# Side-chain changes in an antibody Fv against a bacterial thiamine-binding domain protein

The target is a bacterial protein containing a thiamine-binding protein domain, with the sequence: MLAEIQVSPRPSGTDDDRYAHVDAAIAVIESSGLVHEVGAMGTTVQGSPDEIWPLLRAVHEATLAAGADGVTSVIKVGQARGDAGPSILDLVGKFRRGSGECAPAAD

The starting binder is an antibody Fv of 229 residues, with these heavy and light variable domains: VH: EVQLVESGAEVKKPGSSVKVSCKASGYTSELDAIHWVRQAPGQGLEWMGGILLVGGLTYYAQKFQGRVTITADESTSTAYMELSSLRSEDTAVYYCARGNVAKTTAFDVWGQGTTVTVSS VL: QSALTQPASVSGSLGQSVTISCTGTSSDVENLKHLSWYQQHPGKAPNLMIYETTRASGVSNRFSGSKSGNTASLTISGLQAEDEADYYCSSLGSGFRHVFGGGTKLTVL

A model of the two together, with the target as the first chain:
Amino acid sequence: MLAEIQVSPRPSGTDDDRYAHVDAAIAVIESSGLVHEVGAMGTTVQGSPDEIWPLLRAVHEATLAAGADGVTSVIKVGQARGDAGPSILDLVGKFRRGSGECAPAAD
Amino acid sequence: EVQLVESGAEVKKPGSSVKVSCKASGYTSELDAIHWVRQAPGQGLEWMGGILLVGGLTYYAQKFQGRVTITADESTSTAYMELSSLRSEDTAVYYCARGNVAKTTAFDVWGQGTTVTVSS
Amino acid sequence: QSALTQPASVSGSLGQSVTISCTGTSSDVENLKHLSWYQQHPGKAPNLMIYETTRASGVSNRFSGSKSGNTASLTISGLQAEDEADYYCSSLGSGFRHVFGGGTKLTVL
Repeated sequence: MLAEIQVSPRPSGTDDDRYAHVDAAIAVIESSGLVHEVGAMGTTVQGSPDEIWPLLRAVHEATLAAGADGVTSVIKVGQARGDAGPSILDLVGKFRRGSGECAPAAD
Repeated sequence: EVQLVESGAEVKKPGSSVKVSCKASGYTSELDAIHWVRQAPGQGLEWMGGILLVGGLTYYAQKFQGRVTITADESTSTAYMELSSLRSEDTAVYYCARGNVAKTTAFDVWGQGTTVTVSS
Repeated sequence: QSALTQPASVSGSLGQSVTISCTGTSSDVENLKHLSWYQQHPGKAPNLMIYETTRASGVSNRFSGSKSGNTASLTISGLQAEDEADYYCSSLGSGFRHVFGGGTKLTVL
């Protein structure tokens, strides 16, 4: 199962740490040890449904626990029957440098 | 600062269950995770599982999946670990430990340990 | 065996330095994510010494940690008698699961 979550806490952080509340949400994903990719507009996470669904709630709520007054999250979920869906690596692996391939694929 | 105080020592028969408590005092955070780590006599540390207080998210070592249940009661600042179907090899000291996921996932505060003896 | 491999024992004389290694042997822990070191004296709870390369509060600067590839090292300089203890590394695996190394008994000669 794949999920992408973007959290938009209000405020995003404190005067001393402008993104503290966002960073708390990312820290929950980091502490999961699940395969993930932090992007500019959200974080993609790979795992089983029983790992991902509770994690999404914890990530969303972590912003409030860190001190945000509110949060809006955008969540995209992809799941295949029998957990047979692609991995993050299956989807993006051909575009990554250092995988031992020749030049990157052309647009 | 945060302190963790565990429940007292227990003597159990094989096939029974044990429930160990871990009470936190001092400042706590929903970004805290409470972990359970055991140590059999003369052996190393073995992580059993934990609970992230935000969202109530629980995780278990595969070895203990199906036998261990970890819960928390935020109103009393107490976490619990219940281990069922006890065997003699479950004789160990059971520690609770804390990490704050926003700062460190390391176990920076430890309980004093609860000795559980399983004998017939 | 644990997926984190430590030597069973190391020894050193008062005032010397010793290094304890921790190697990730499975794909789950080979990157040594959130690697930490614990000291345990007999009959006592473990005590956090180092998280990644940062010393925990109150830990002597005689203790230092490093990590390269799939191997982390705890170095203790200026050995003192109270350093005689068991030392454990720990790392985060997948699914919020933590792993401890098998532990290393440090003897101060």

The site comprises two helical stretches of the target and a short piece of loop. One stretch presents Ala20, Ala24, Ala27, Val28, Glu30, Ser31 and Ser32, and leads into loop residues Gly33 and Leu34. The other presents Glu51, Pro54, Leu55, Ala58, Glu61, Ala62, Ala65 and Ala66.

Binder residues are labelled heavy or light, and numbering runs sequentially along each chain. Each mutant is compared with the parent sequence, meaning the best design so far. Nothing here rests on measurement: all structures and effects on binding are predictions.

## 1. Heavy Val101→Ile and light Leu92→Gly

The mutant carrying heavy Val101→Ile and light Leu92→Gly is predicted to be a far weaker binder than the parent sequence. In the parent, heavy Val101 in CDR-H3 rests against target Ser31, while light Leu92 in CDR-L3 covers target Ser31 and Gly33. The mutant cannot be placed reliably on the target. Isoleucine may crowd the helix, and glycine removes a packing side chain altogether, so either could be responsible. Neither is kept.

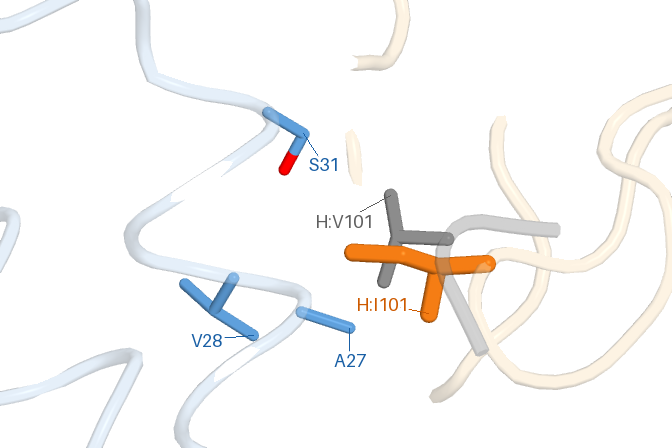
Heavy Val101→Ile is shown with the old side chain in gray, the new one in orange, and target Ala27, Val28 and Ser31 in blue. These views use one predicted model apiece and draw its polar contacts as dashes; a bond that most other predictions lack is treated as absent in the text.

## 2. Light Arg97→His

Light Arg97→His, when placed in the parent sequence, leaves predicted binding about where it was. Neither side chain at this CDR-L3 position makes a lasting contact with the target, which may explain why a long, charged residue can give way to a mostly neutral ring. The parent keeps arginine.

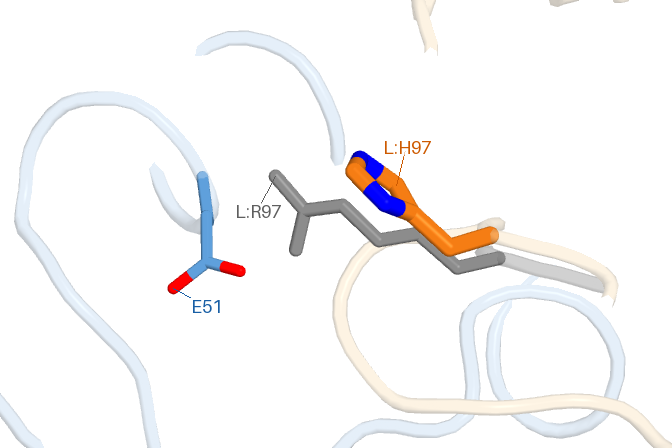
Light Arg97→His is shown with target Glu51.

## 3. Heavy Val101→Phe

After heavy Val101→Phe, the computed affinity for the target is much lower. Valine sits against target Ser31, whereas the phenylalanine mutant has no dependable binding position. Because this change stands alone, the loss can be assigned to it. The likely reason is that a rigid aromatic ring needs more room than exists between CDR-H3 and the helix. Valine stays.

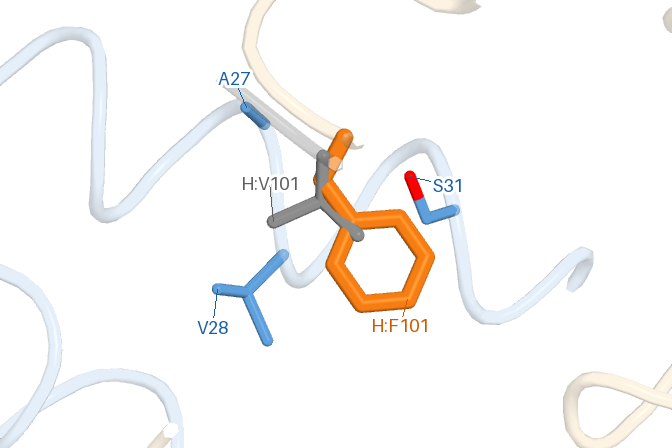
Heavy Val101→Phe is shown with target Ala27, Val28 and Ser31.

## 4. Light Gly95→Thr

The light Gly95→Thr mutant is predicted to roughly preserve affinity. In CDR-L3, the glycine forms a main-chain hydrogen bond with the backbone of target Ser32. Threonine only grazes target Ser32, Gly33, Leu34 and Glu51, and neighbouring light Phe96 loses its contact with target Leu55. The contacts do not explain why these losses cost so little. The change is not carried forward.

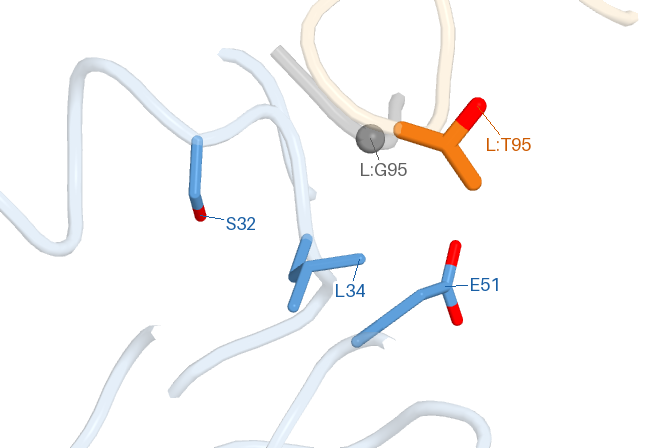
Light Gly95→Thr is shown with target Ser32, Leu34 and Glu51.

## 5. Heavy Gly55→Lys, heavy Leu57→Thr and light Phe96→Ser

With heavy Gly55→Lys, heavy Leu57→Thr and light Phe96→Ser, the Fv is modelled as a far weaker binder than the parent sequence. In the parent's CDR-H2, heavy Gly55 brushes target Arg57 and Glu61, and heavy Leu57 lies against target Pro54 and Leu55. Light Phe96 spans both helical stretches, contacting target Ser31, Ser32 and Leu55 and sharing a backbone hydrogen bond with Ser32.

No convincing complex emerges for the mutant. Exchanging two hydrophobic side chains for smaller polar ones plausibly removes important packing, although the lysine could also interfere. All three changes are dropped.

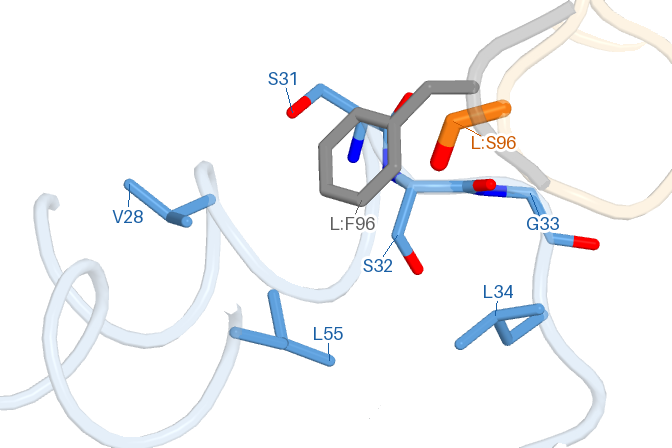
Light Phe96→Ser, overlaid on the parent's pose, is shown with target Val28, Ser31, Ser32, Gly33, Leu34 and Leu55.

## 6. Heavy Leu52→Ile, heavy Val101→Leu and light Phe96→Asn

Placing heavy Leu52→Ile, heavy Val101→Leu and light Phe96→Asn in the parent sequence shifts predicted binding sharply for the worse. Heavy Leu52 in CDR-H2 originally meets target Val28, while heavy Val101 and light Phe96 converge on target Ser31. The mutant's placement is uncertain. Both heavy-chain changes preserve hydrophobicity but alter shape, and asparagine replaces a broad ring with a small amide. Their effects cannot be separated, and none is retained.

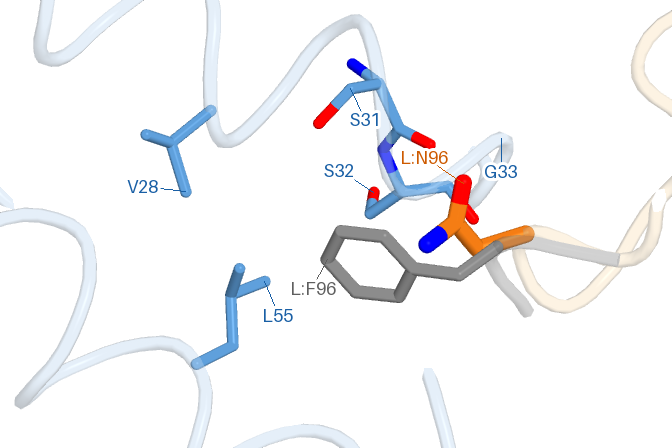
Light Phe96→Asn, overlaid on the parent's pose, is shown with target Val28, Ser31, Ser32, Gly33 and Leu55.

## 7. Heavy Leu52→Phe and heavy Leu57→Val

After heavy Leu52→Phe and heavy Leu57→Val, the expected affinity is far lower. The two leucines cover a nonpolar patch made of target Val28, Pro54 and Leu55, and without them the model finds no well-defined complex. Enlarging one side chain while shortening the other may spoil the fit, even though both remain hydrophobic. The parent sequence stands.

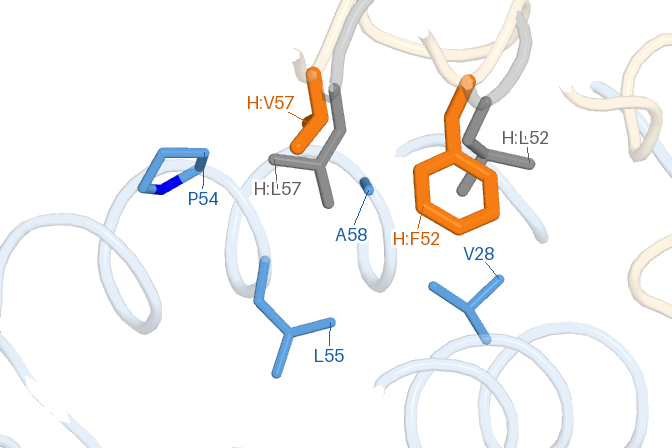
Heavy Leu52→Phe and Leu57→Val are shown with target Val28, Pro54, Leu55 and Ala58.

## 8. Heavy Val101→Tyr, light Lys33→Asp and light Arg97→Lys

The combination of heavy Val101→Tyr, light Lys33→Asp and light Arg97→Lys is computed to be strongly affinity-lowering. The parent has heavy Val101 against target Ser31, and light Lys33 in CDR-L1 hydrogen-bonded to the backbone of target Gly33. The mutant's contacts cannot be assigned with confidence. Tyrosine is a suspect by analogy with phenylalanine in mutant 3, but aspartate also reverses a charge and lacks lysine's side-chain hydrogen-bond donor. The set is discarded.

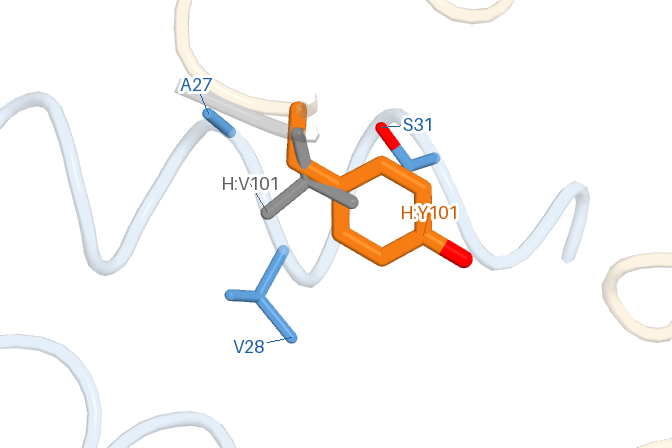
Heavy Val101→Tyr is shown with target Ala27, Val28 and Ser31.

## 9. Heavy Leu31→Ile and light Ser94→Ile

The mutant with heavy Leu31→Ile and light Ser94→Ile is predicted to bind more weakly than the parent sequence. Heavy Leu31 in CDR-H1 lies across target Ala62, Ala65 and Ala66, while light Ser94 in CDR-L3 skims target Ser32 and Gly33. The mutant has no trustworthy bound arrangement. Isoleucine branches closer to the backbone than leucine and may fit the alanine patch less well, though added bulk in CDR-L3 could also matter. Neither change is kept.

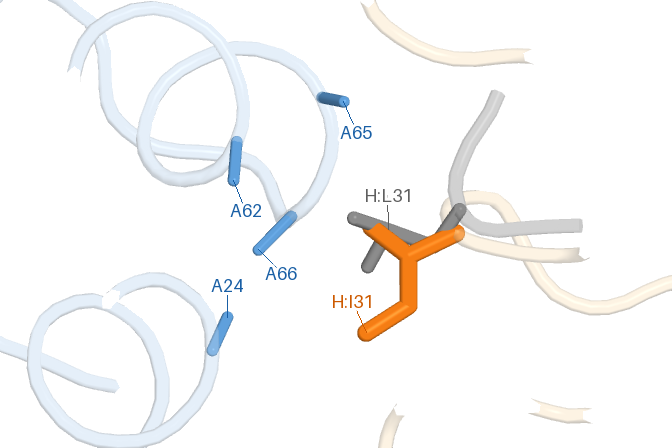
Heavy Leu31→Ile is shown with target Ala24, Ala62, Ala65 and Ala66.

## 10. Heavy Ala102→Arg

Heavy Ala102→Arg, introduced into the parent sequence, shifts modelled binding favorably. In CDR-H3, alanine just reaches target Ala27, whereas arginine extends lightly over target Ala20, Ala24 and Ala27. Firmer contacts appear elsewhere: heavy Glu30 with target Ala65, heavy Val54 with target Ala62, and heavy Val101 with target Ala27. No salt bridge is evident, so the long side chain may instead help to seat the surrounding loops. The change is carried forward.

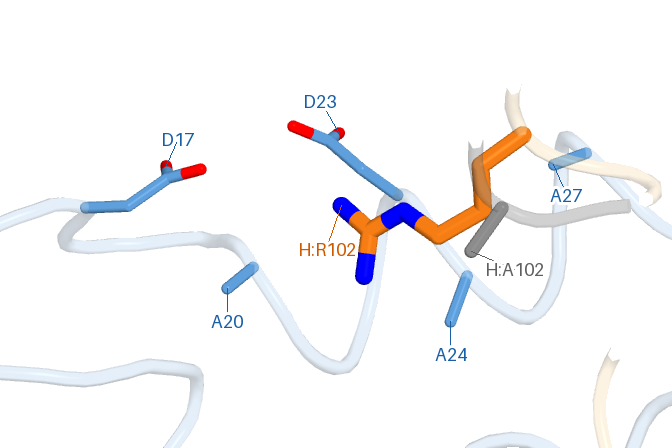
Heavy Ala102→Arg is shown with target Asp17, Ala20, Asp23, Ala24 and Ala27.

## 11. Heavy Glu30→Lys and light Ser94→Pro

After heavy Glu30→Lys and light Ser94→Pro, the predicted affinity is higher. The CDR-H1 lysine rests on target Ala65, as glutamate does in the parent. Proline keeps serine's glancing contacts with target Ser32 and Gly33 but loses one with Leu34. These contacts do not account for the gain. Proline may stiffen CDR-L3, and lysine may suit a site that contains several glutamates. Both enter the parent sequence.

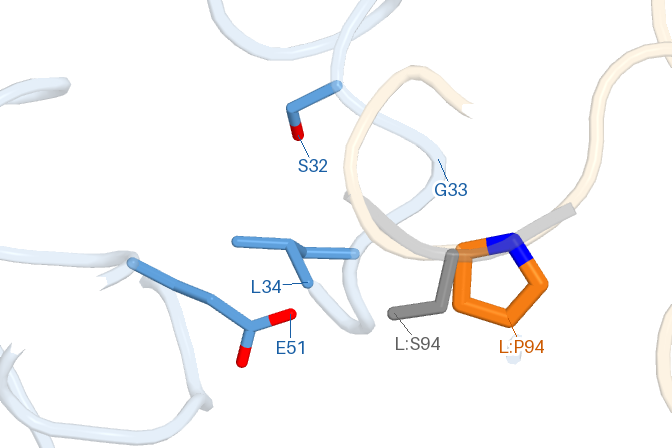
Light Ser94→Pro is shown with target Ser32, Gly33, Leu34 and Glu51.

## 12. Heavy Gly56→Asp, heavy Gly99→Ile and light Gly93→Leu

The mutant combining heavy Gly56→Asp, heavy Gly99→Ile and light Gly93→Leu is computed to be affinity-enhancing. Heavy positions 56 in CDR-H2 and 99 in CDR-H3 make no persistent target contact before or after, and light position 93 in CDR-L3 continues to graze target Ser32 and Gly33.

Elsewhere, heavy Leu31 regains its starting contact with target Ala66, and heavy Val101 adds one with target Val28. Replacing glycine restricts backbone freedom, so one or more of these changes may steady the loops that carry the contacting residues. All three are carried forward.

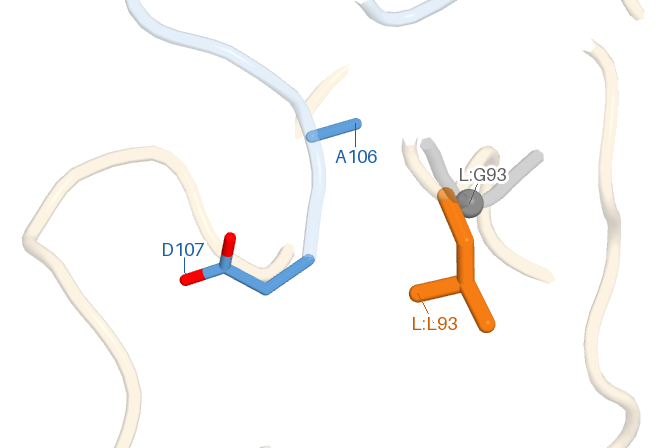
Light Gly93→Leu is shown with target Ala106 and Asp107.

## 13. Light Leu93→Val and light Gly95→Gln

With light Leu93→Val and light Gly95→Gln, the Fv is expected to be a weaker binder than the parent sequence. Valine, like leucine, only brushes target Ser32 and Gly33. Glutamine keeps the backbone hydrogen bond to target Ser32 and adds packing against target Glu51, so the contacts leave the decline unexplained. Either change might strain CDR-L3, and neither is adopted.

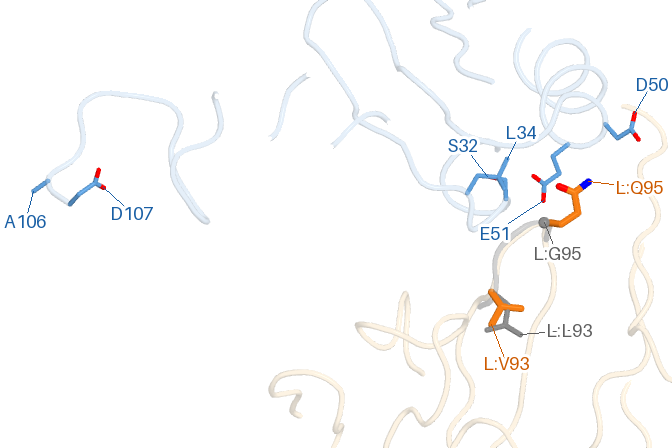
Light Leu93→Val and Gly95→Gln are shown with target Ser32, Leu34, Asp50, Glu51, Ala106 and Asp107.

## 14. Heavy Arg102→Tyr and light Asn31→Arg

Heavy Arg102→Tyr and light Asn31→Arg together leave computed binding about where it was. In place of arginine's faint contacts, the tyrosine hydrogen-bonds to the backbone of target Ala20 and lies against target Asp23 and Ala24. In CDR-L1, light Asn31 has no regular partner, but its replacement grazes target Asp107, and light Lys33 gains contacts with target Ala106 and Asp107. Additional contacts thus need not improve a prediction. The parent sequence is retained.

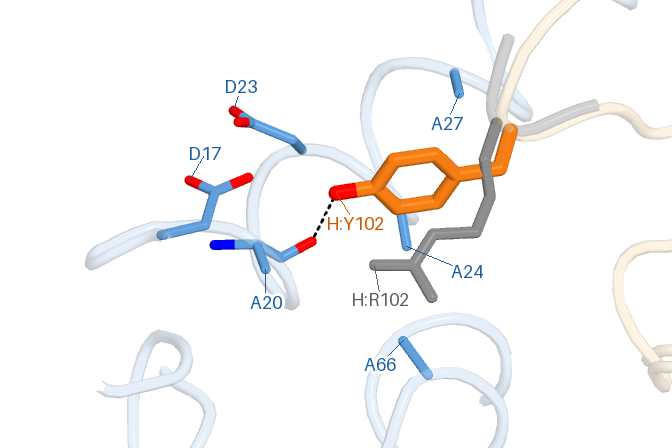
Heavy Arg102→Tyr is shown with target Asp17, Ala20, Asp23, Ala24, Ala27 and Ala66.

## 15. Heavy Leu57→Val and light Asp28→Asn

After heavy Leu57→Val and light Asp28→Asn, the modelled affinity is essentially the same. Valine maintains leucine's contact with target Pro54, and light position 28 in CDR-L1 makes no sustained contact in either form. This tolerance points to heavy Leu52→Phe as the likelier problem in mutant 7, although the parent sequences differ. Neither change is carried forward.

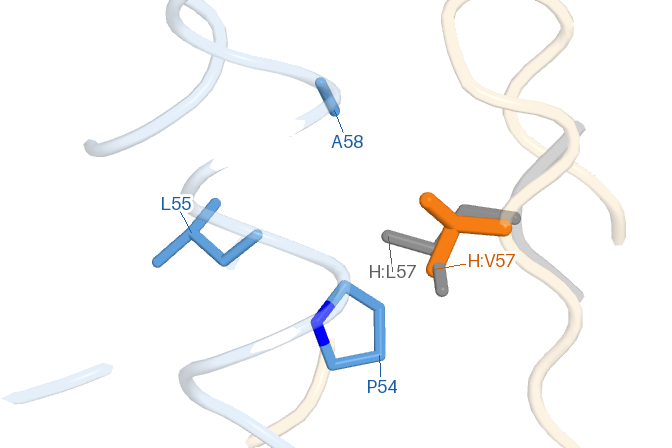
Heavy Leu57→Val is shown with target Pro54, Leu55 and Ala58.

## 16. Heavy Leu52→Asp and heavy Val101→Trp

The pairing of heavy Leu52→Asp and heavy Val101→Trp is predicted to lower affinity greatly. In the parent, heavy Leu52 lightly touches target Val28 and Ala58, and heavy Val101 fits against target Ala27 and Val28. The mutant yields no reliable complex. Aspartate would bring a charge to a nonpolar surface, and tryptophan probably repeats the crowding inferred for phenylalanine at heavy position 101. Both are dropped.

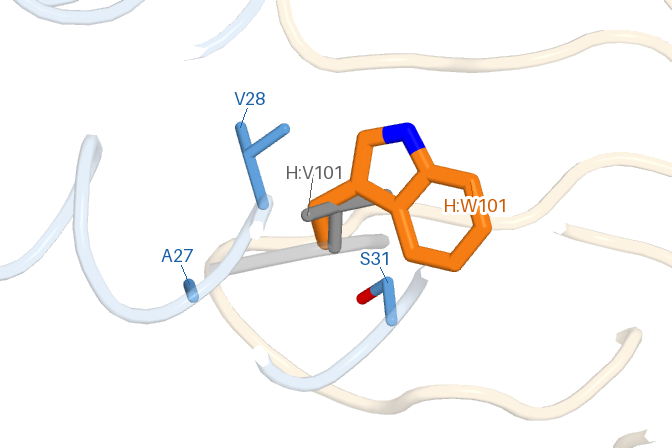
Heavy Val101→Trp is shown with target Ala27, Val28 and Ser31.

## The resulting design and what the target favors

The best design is mutant 12, which has a confidently modelled interface and is predicted to bind far better than the starting Fv. It carries heavy Glu30→Lys, Gly56→Asp, Gly99→Ile and Ala102→Arg, together with light Gly93→Leu and Ser94→Pro.

Its sequence is: VH: EVQLVESGAEVKKPGSSVKVSCKASGYTSKLDAIHWVRQAPGQGLEWMGGILLVGDLTYYAQKFQGRVTITADESTSTAYMELSSLRSEDTAVYYCARINVRKTTAFDVWGQGTTVTVSS VL: QSALTQPASVSGSLGQSVTISCTGTSSDVENLKHLSWYQQHPGKAPNLMIYETTRASGVSNRFSGSKSGNTASLTISGLQAEDEADYYCSSLLPGFRHVFGGGTKLTVL

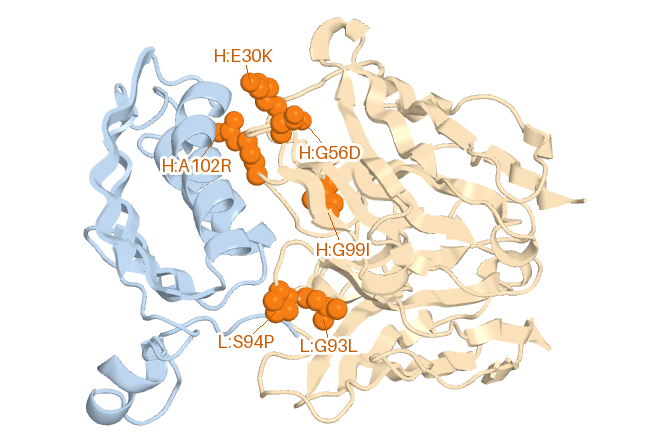
The whole complex is shown with the target in pale blue, the binder in pale orange, and side chains that differ from the start as orange spheres.

The predictions favor compact, mostly aliphatic heavy-chain residues against these alanine-rich helices. Heavy Leu31 covers target Ala62, Ala65 and Ala66, heavy Val101 fits target Ala27 and Val28, heavy Val54 meets target Glu61, and heavy Thr105 meets target Ser31. At heavy position 57, either leucine or valine serves against target Pro54.

In the light chain, the favored design keeps larger hydrophobic residues, with light Leu92 on target Ser31 and Gly33, and light Phe96 bridging target Ser31, Ser32 and Leu55. The backbones of light Gly95 and Phe96 both hydrogen-bond to that of target Ser32.

The predicted gains come from around this core. Arginine is preferred to alanine at heavy position 102, and the other gains come from sets of changes that include a new proline or replaced glycines, possibly through firmer loops. The clearest thing to avoid is an aromatic ring at heavy position 101. On the less certain evidence of combined changes, the predictions also disfavor small polar residues at light position 96, glycine at light position 92, and a ring or negative charge at heavy position 52.